Q: The target is the copper-sensing transcriptional repressor CsoR from Actinomycetes.

Target sequence: MPDNLLTEETSVETSVETSGCGCDPHASISGDGDETHGYSADKKRYLARLKRIEGQVRGLHRMVDEDTYCIDVLTQVSAVQSALKGVALALLDDHMQHCVLHAAQQGEDEAMEKLDEVSAAVGRLLK

Starting minibinder: DIAILIKLLRLFLRAIMDIVDYLENNADEDDEDKEIVEEIKSELFSPFDDFVEFIKEQIKKEFKQ

A: All structures and binding outcomes here are computed predictions, not experimental measurements.

Q: The first trial edits the binder with R10K/E53L. R10 forms a salt bridge with target D93, hydrogen-bonds to Q97 and lies against M96, while E53 sits near the like-charged target D116. What happens?

A: The pair is expected to reduce affinity. K10 keeps the hydrogen bond but loses the salt bridge, and L53 makes no lasting contact. Losing arginine's broad charged head probably costs more than any relief of repulsion gains. The starting design stays the parent, the best so far, on which the next trial builds.

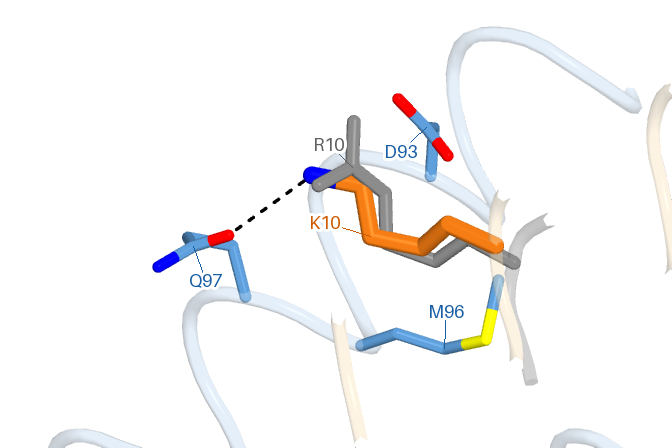
R10K beside target D93, M96 and Q97, with the old side chain gray, the new one orange and target residues blue. Each close-up shows one of several predicted models, with close polar atoms joined by dashes; the text goes by what most predictions agree on, which may be fewer bonds.

Q: What about R10H/F63Q? It replaces the same arginine and F63, which rests on target G107 and E108 at the end of the binder's second helix.

A: This is expected to reduce affinity sharply. H10 hydrogen-bonds to target D93 but loses the salt bridge and the M96 contact, and Q63 touches only E108. Histidine, shorter and mostly neutral, seems a poor substitute for arginine, though either edit could contribute.

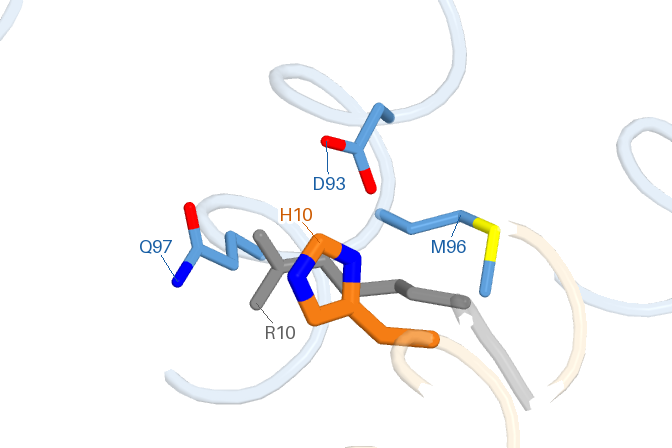
R10H with target D93, M96 and Q97.

Q: Next is I2M/F45L. I2, in the first helix, grazes target A104, and F45, in the second, covers target V122, G123 and L126.

A: These edits are expected to enhance affinity, and both enter the parent. M2 settles against target A104, L45 keeps the ring's partners, and binder I59 gains target E108. Methionine's reach may help, and leucine appears sufficient for the hydrophobic patch, but their effects are not separated here.

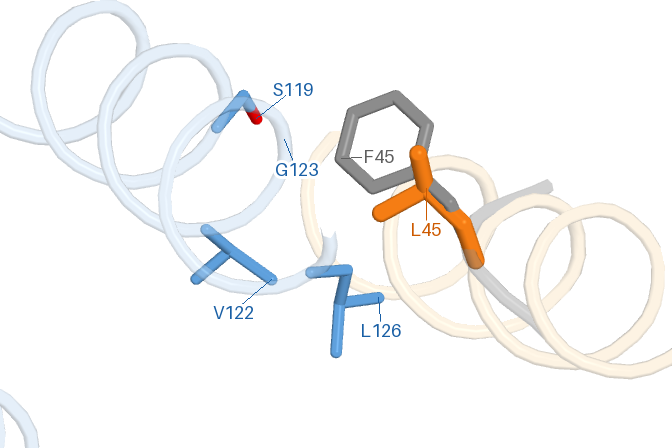
F45L with target S119, V122, G123 and L126.

Q: And A3I/R10M/E24Q? A3 touches target L101, R10 pairs with target D93, and E24 forms a salt bridge with target K85.

A: The combination is expected to reduce affinity greatly. The binder shifts, I3 leaves target L101, and Q24 only brushes L126 and K127. M10 lies against target L92 and D93 with no charge to offer the aspartate, which plausibly accounts for part of the loss.

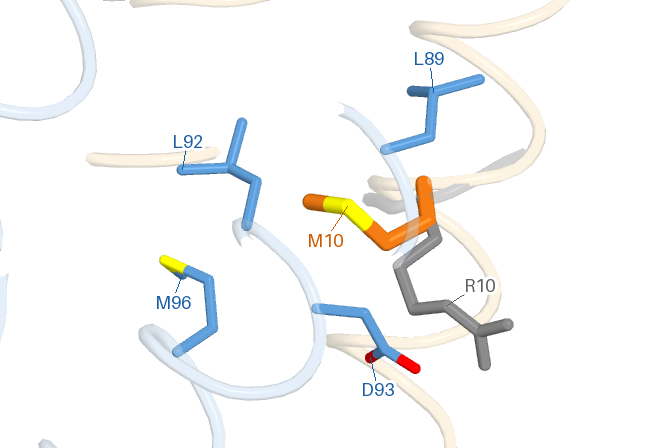
R10M with target L89, L92, D93 and M96, the old binder laid onto the new pose.

Q: How does K56H/F63L fare? K56 lies across target M112 and L115 and forms a salt bridge with D116, and F63 meets target G107 and E108.

A: It is expected to reduce affinity by a wide margin. L63 keeps the same partners, and H56 keeps the nonpolar contacts but offers target D116 only a hydrogen bond. The missing charge pair is a likely cause, although the smaller side chain at binder position 63 may also matter.

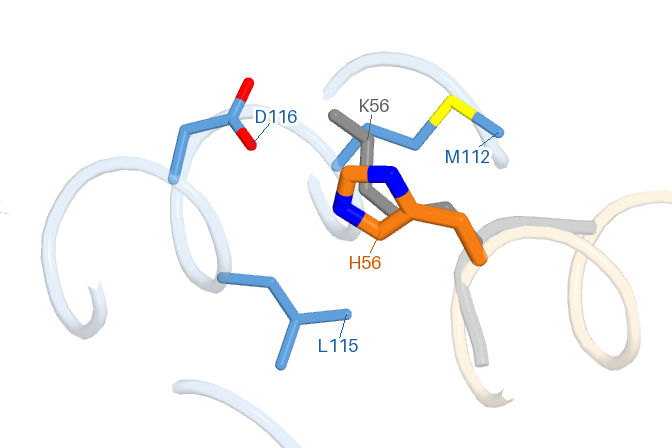
K56H with target M112, L115 and D116.

Q: What of A3E/R14Y/F48Y? In the parent, A3 touches target L101, R14 forms a salt bridge with target D93, and F48 sits on target V118 and V122.

A: Affinity is expected to stay about the same, so the parent is kept. E3 still meets target L101, Y14 hydrogen-bonds to D93 and leans on L89, and Y48 retains only V122. The charge at binder position 14 looks more dispensable than that at position 10.

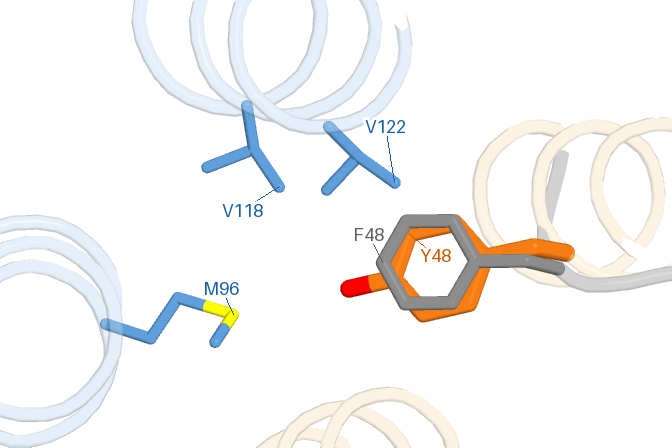
F48Y with target M96, V118 and V122.

Q: Then comes L13F/K56R/I59E. L13 nestles among target L89, L92, M96 and V122, K56 pairs with target D116, and I59 contacts target E108, A111 and M112.

A: This set is expected to reduce affinity severely. The binder cannot be placed reliably, so there are no new contacts to interpret. A ring might crowd the leucine's pocket, and glutamate might be unwelcome near target E108, but both ideas are conjecture.

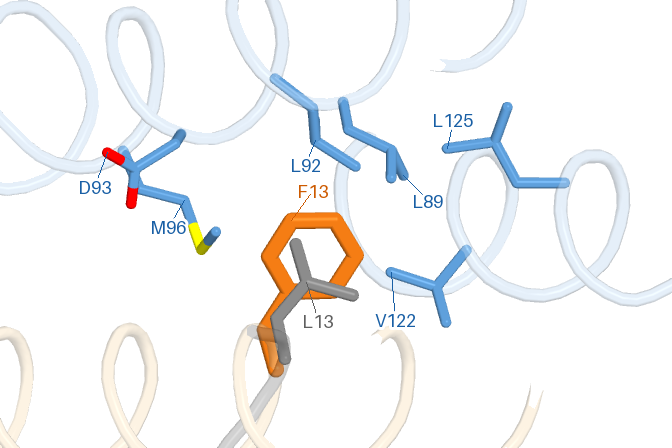
L13F with target L89, L92, D93, M96, V122 and L125.

Q: What does E24Q/K64H do? E24 pairs with target K85, and K64, in the binder's tail, just reaches target E108.

A: It is expected to leave affinity essentially unchanged and is not adopted. Q24 hydrogen-bonds to target K85, and H64 to E108. Either the salt bridge matters little or these bonds make up for it, which also makes E24Q a less likely cause of the loss with A3I/R10M/E24Q.

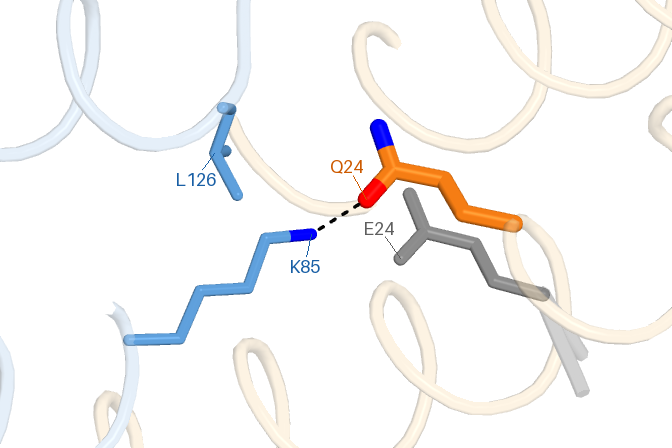
E24Q with target K85 and L126.

Q: And A3E/K41E/K60L? A3 touches target L101, K41 rests on target L126 and hydrogen-bonds to its backbone, and K60 lies against target M112.

A: Together they are expected to reduce affinity strongly. E3 and L60 keep their partners, but E41 loses the hydrogen bond and nearly leaves target L126, while binder M17 loses target L125. K41E is the leading suspect, since glutamate cannot donate that bond and brings negative charge near the target's C-terminus.

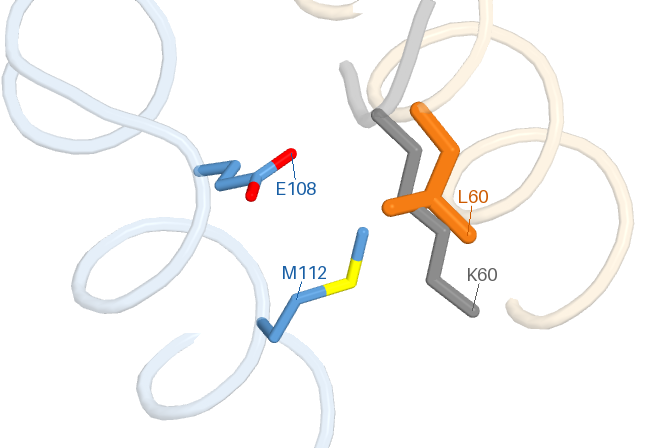
K60L with target E108 and M112.

Q: Next is L13V/F48W/K56V. L13 fills its hydrophobic pocket, F48 covers target V118 and V122, and K56 spans target M112, L115 and D116.

A: These edits are expected to reduce affinity substantially. V13 loses target L89 and L92, and V56 keeps only M112. W48 adds a hydrogen bond to target S119, apparently too little to offset valines that fall short of the old partners.

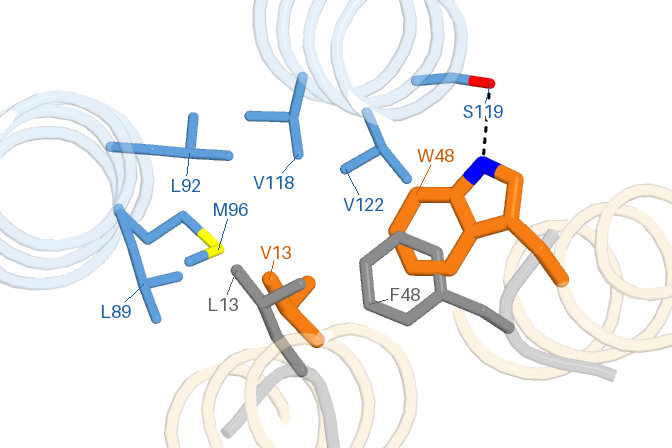
L13V and F48W with target L89, L92, M96, V118, S119 and V122.

Q: What about M2I/S42K/K64N? M2 rests on target A104, S42 has no stable partner, and K64 skims target E108.

A: Little change in affinity is expected, and the parent stands. I2 and N64 make only glancing contact, and K42 finds no partner. Restoring isoleucine at so little cost hints that F45L mattered more in the earlier gain, though the accompanying edits prevent a clean comparison.

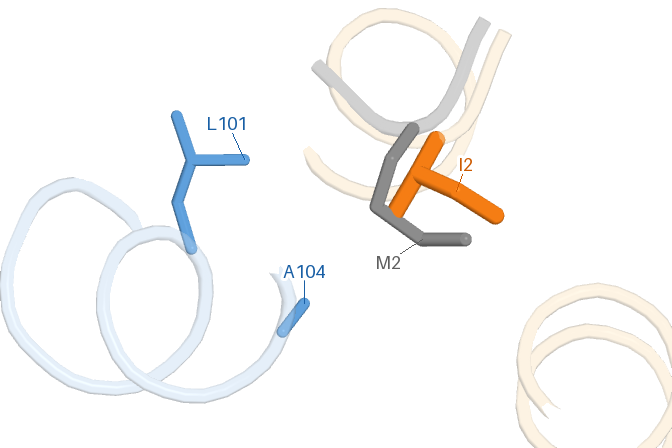
M2I with target L101 and A104.

Q: How about F54Y/K60R? F54 has no lasting contact with the target, and K60 touches target M112.

A: Predicted affinity holds roughly level, so neither edit is kept. Y54 stays off the interface, and R60 still meets target M112, probably because arginine and lysine offer similar nonpolar stems.

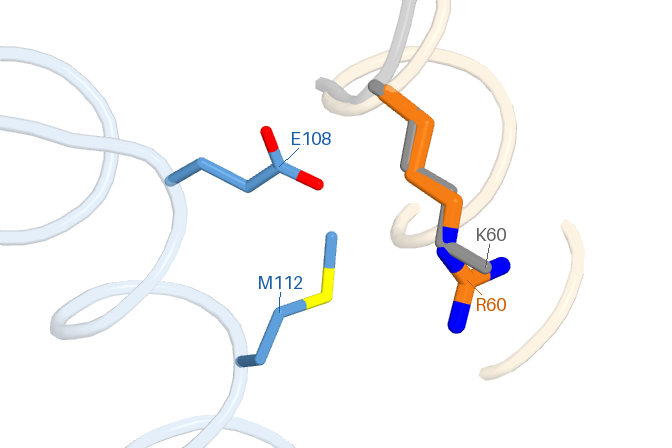
K60R with target E108 and M112.

Q: L11Q/K60R combines that same edit beside target M112 with one at L11, which has no regular target partner. What follows?

A: Again affinity is expected to be about the same, and the parent remains. R60 keeps its contact and Q11 makes none, suggesting that this position off the interface tolerates a polar side chain.

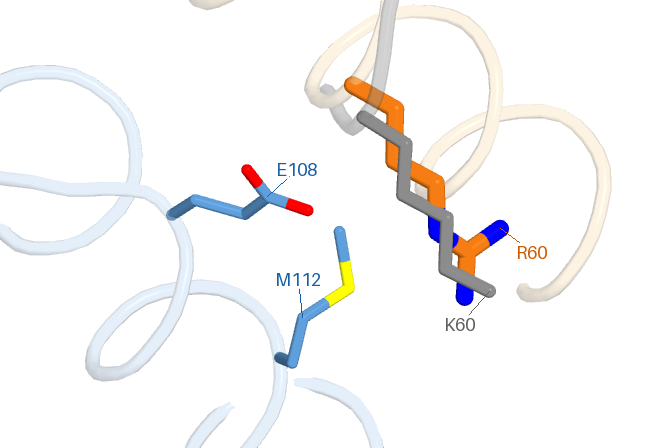
K60R beside target E108 and M112.

Q: And M2W/I59L? M2 sits on target A104, and I59 on target E108, A111 and M112.

A: This pair is expected to reduce affinity. W2 still touches target A104, while L59 loses E108. Binder D21 and N25 gain hydrogen bonds to target S82, so the contacts do not readily explain the result. Tryptophan's bulk or leucine's different branching may fit less well.

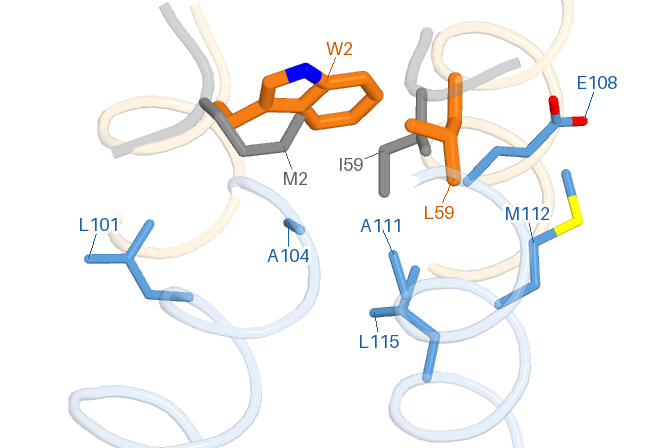
I59L and M2W with target L101, A104, E108, A111, M112 and L115.

Q: What happens with L8E/D49N/I59V? L8 has no stable target contact, D49 grazes target S119, and I59 meets target E108, A111 and M112.

A: The trio is expected to enhance affinity and is carried into the parent. N49 hydrogen-bonds to target S119, V59 keeps isoleucine's partners, and E8 stays off the interface. Binder V20, K60 and F63 gain target L126, E108 and Q106, respectively, though binder L13 loses M96. The new bond may help, as may a smaller side chain that keeps isoleucine's branching, but no edit can be credited alone.

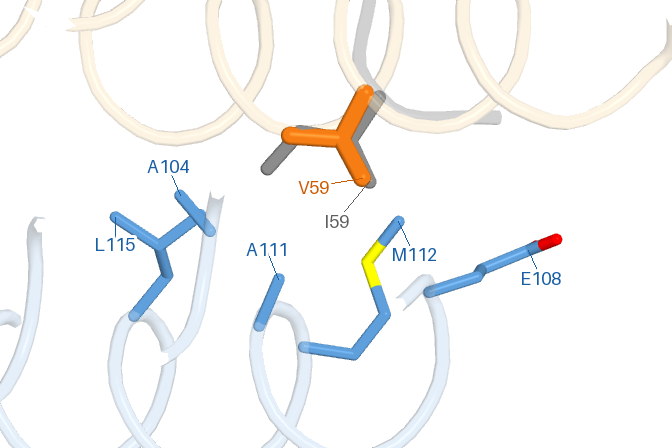
I59V with target A104, E108, A111, M112 and L115.

Q: Next is M17R/E24N. M17 lies between target L89 and L125, and E24 pairs with target K85.

A: It is expected to reduce affinity markedly. In a shifted pose, R17 touches target L89 and A90 but not L125, and N24 hydrogen-bonds to S82. Binder V20 and K41 both lose target L126, and K41 ends up near the like-charged target K85. Placing a charge in methionine's hydrophobic site plausibly drives the disruption.

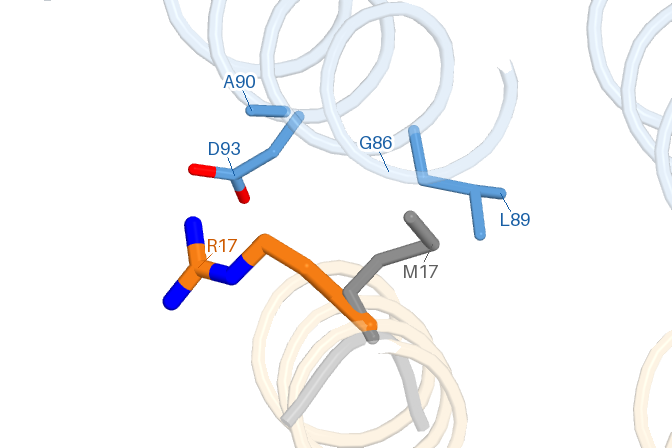
M17R with target G86, L89, A90 and D93, the old binder laid onto the new pose.

Q: What about R10H/N25Q/F63H? R10 engages target D93, M96 and Q97, N25 brushes target S82, and F63 now lies along target Q105, Q106 and G107.

A: This is expected to reduce affinity steeply. H10 hydrogen-bonds to target D93 and Q97, Q25 has no lasting contact, and H63 moves to G107 and E108. As before, hydrogen bonds seem not to replace arginine's salt bridge, although both trials with R10H also remove F63.

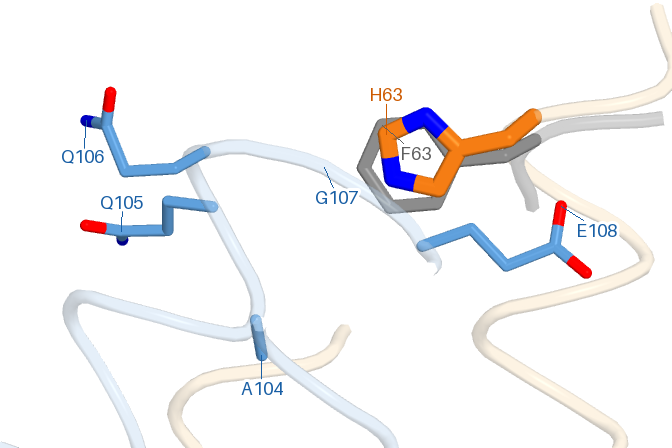
F63H with target A104, Q105, Q106, G107 and E108.

Q: And M2V/R14L/E24S? M2 contacts target L101 and A104, R14 now only skims target L89 and D93, and E24 pairs with target K85.

A: No appreciable change in affinity is expected, so the parent stays. V2 merely grazes target A104, L14 rests on L89, and S24 lets go of K85. Binder I6 and M17 gain target V100 and L126, respectively, so added nonpolar contact may balance losses at the edges.

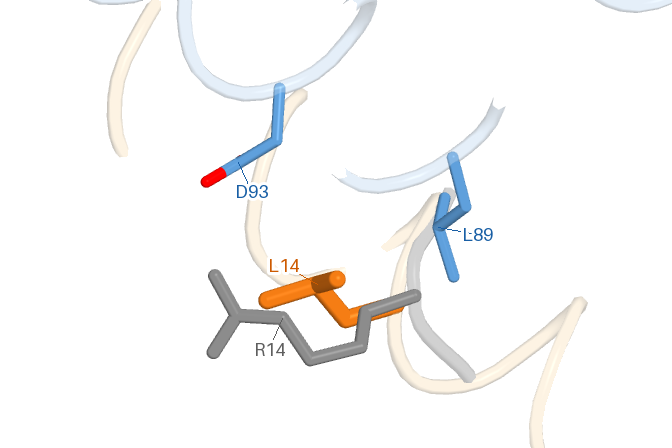
R14L with target L89 and D93.

Q: Which design comes out best overall?

A: The current parent, carrying I2M/L8E/F45L/D49N/I59V. This combination is expected to enhance affinity over the start, and its interface is predicted with confidence.

Final sequence: DMAILIKELRLFLRAIMDIVDYLENNADEDDEDKEIVEEIKSELLSPFNDFVEFIKEQVKKEFKQ

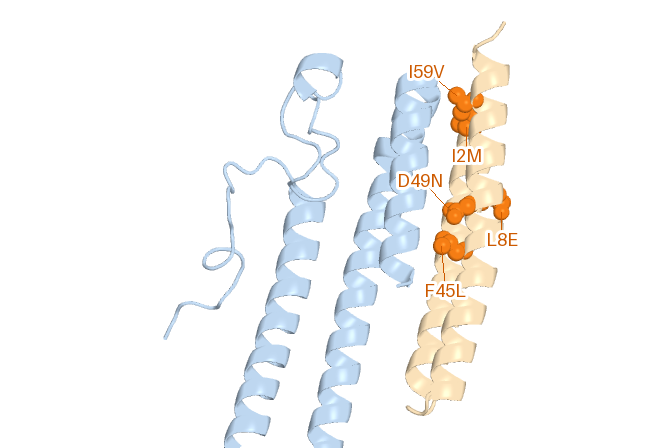
The final complex, with the target pale blue, the binder pale orange and side chains that differ from the start as orange spheres.

Q: What does this target want from a binder?

A: The predictions favor two helices presenting a hydrophobic face bordered by long, positive side chains. On the first helix, binder I6, L9, L13 and M17 cover target L89, L92, M96 and their neighbors, while binder I16 and V20 meet target L126. On the second, binder L45, F48, V52 and V59 follow the target from L126 back to A111, and binder F63 lays its ring by target G107.

The favored polar anchors are binder R10 against target D93 and Q97, binder K56 against target D116, and binder K41 at the backbone of target L126. The predicted gains come with compact hydrophobic residues at binder positions 45 and 59 and an amide at 49 facing target S119, always alongside other edits. Binder positions 11, 14, 24, 42, 54 and 64 appear to allow some variety.

Since every trial combines edits, the cautions are inferences too. The predictions argue against replacing R10 or F63, shortening or neutralizing K56, reversing the charge of K41, resizing L13, or putting a charge at the binder's hydrophobic positions 17 and 59.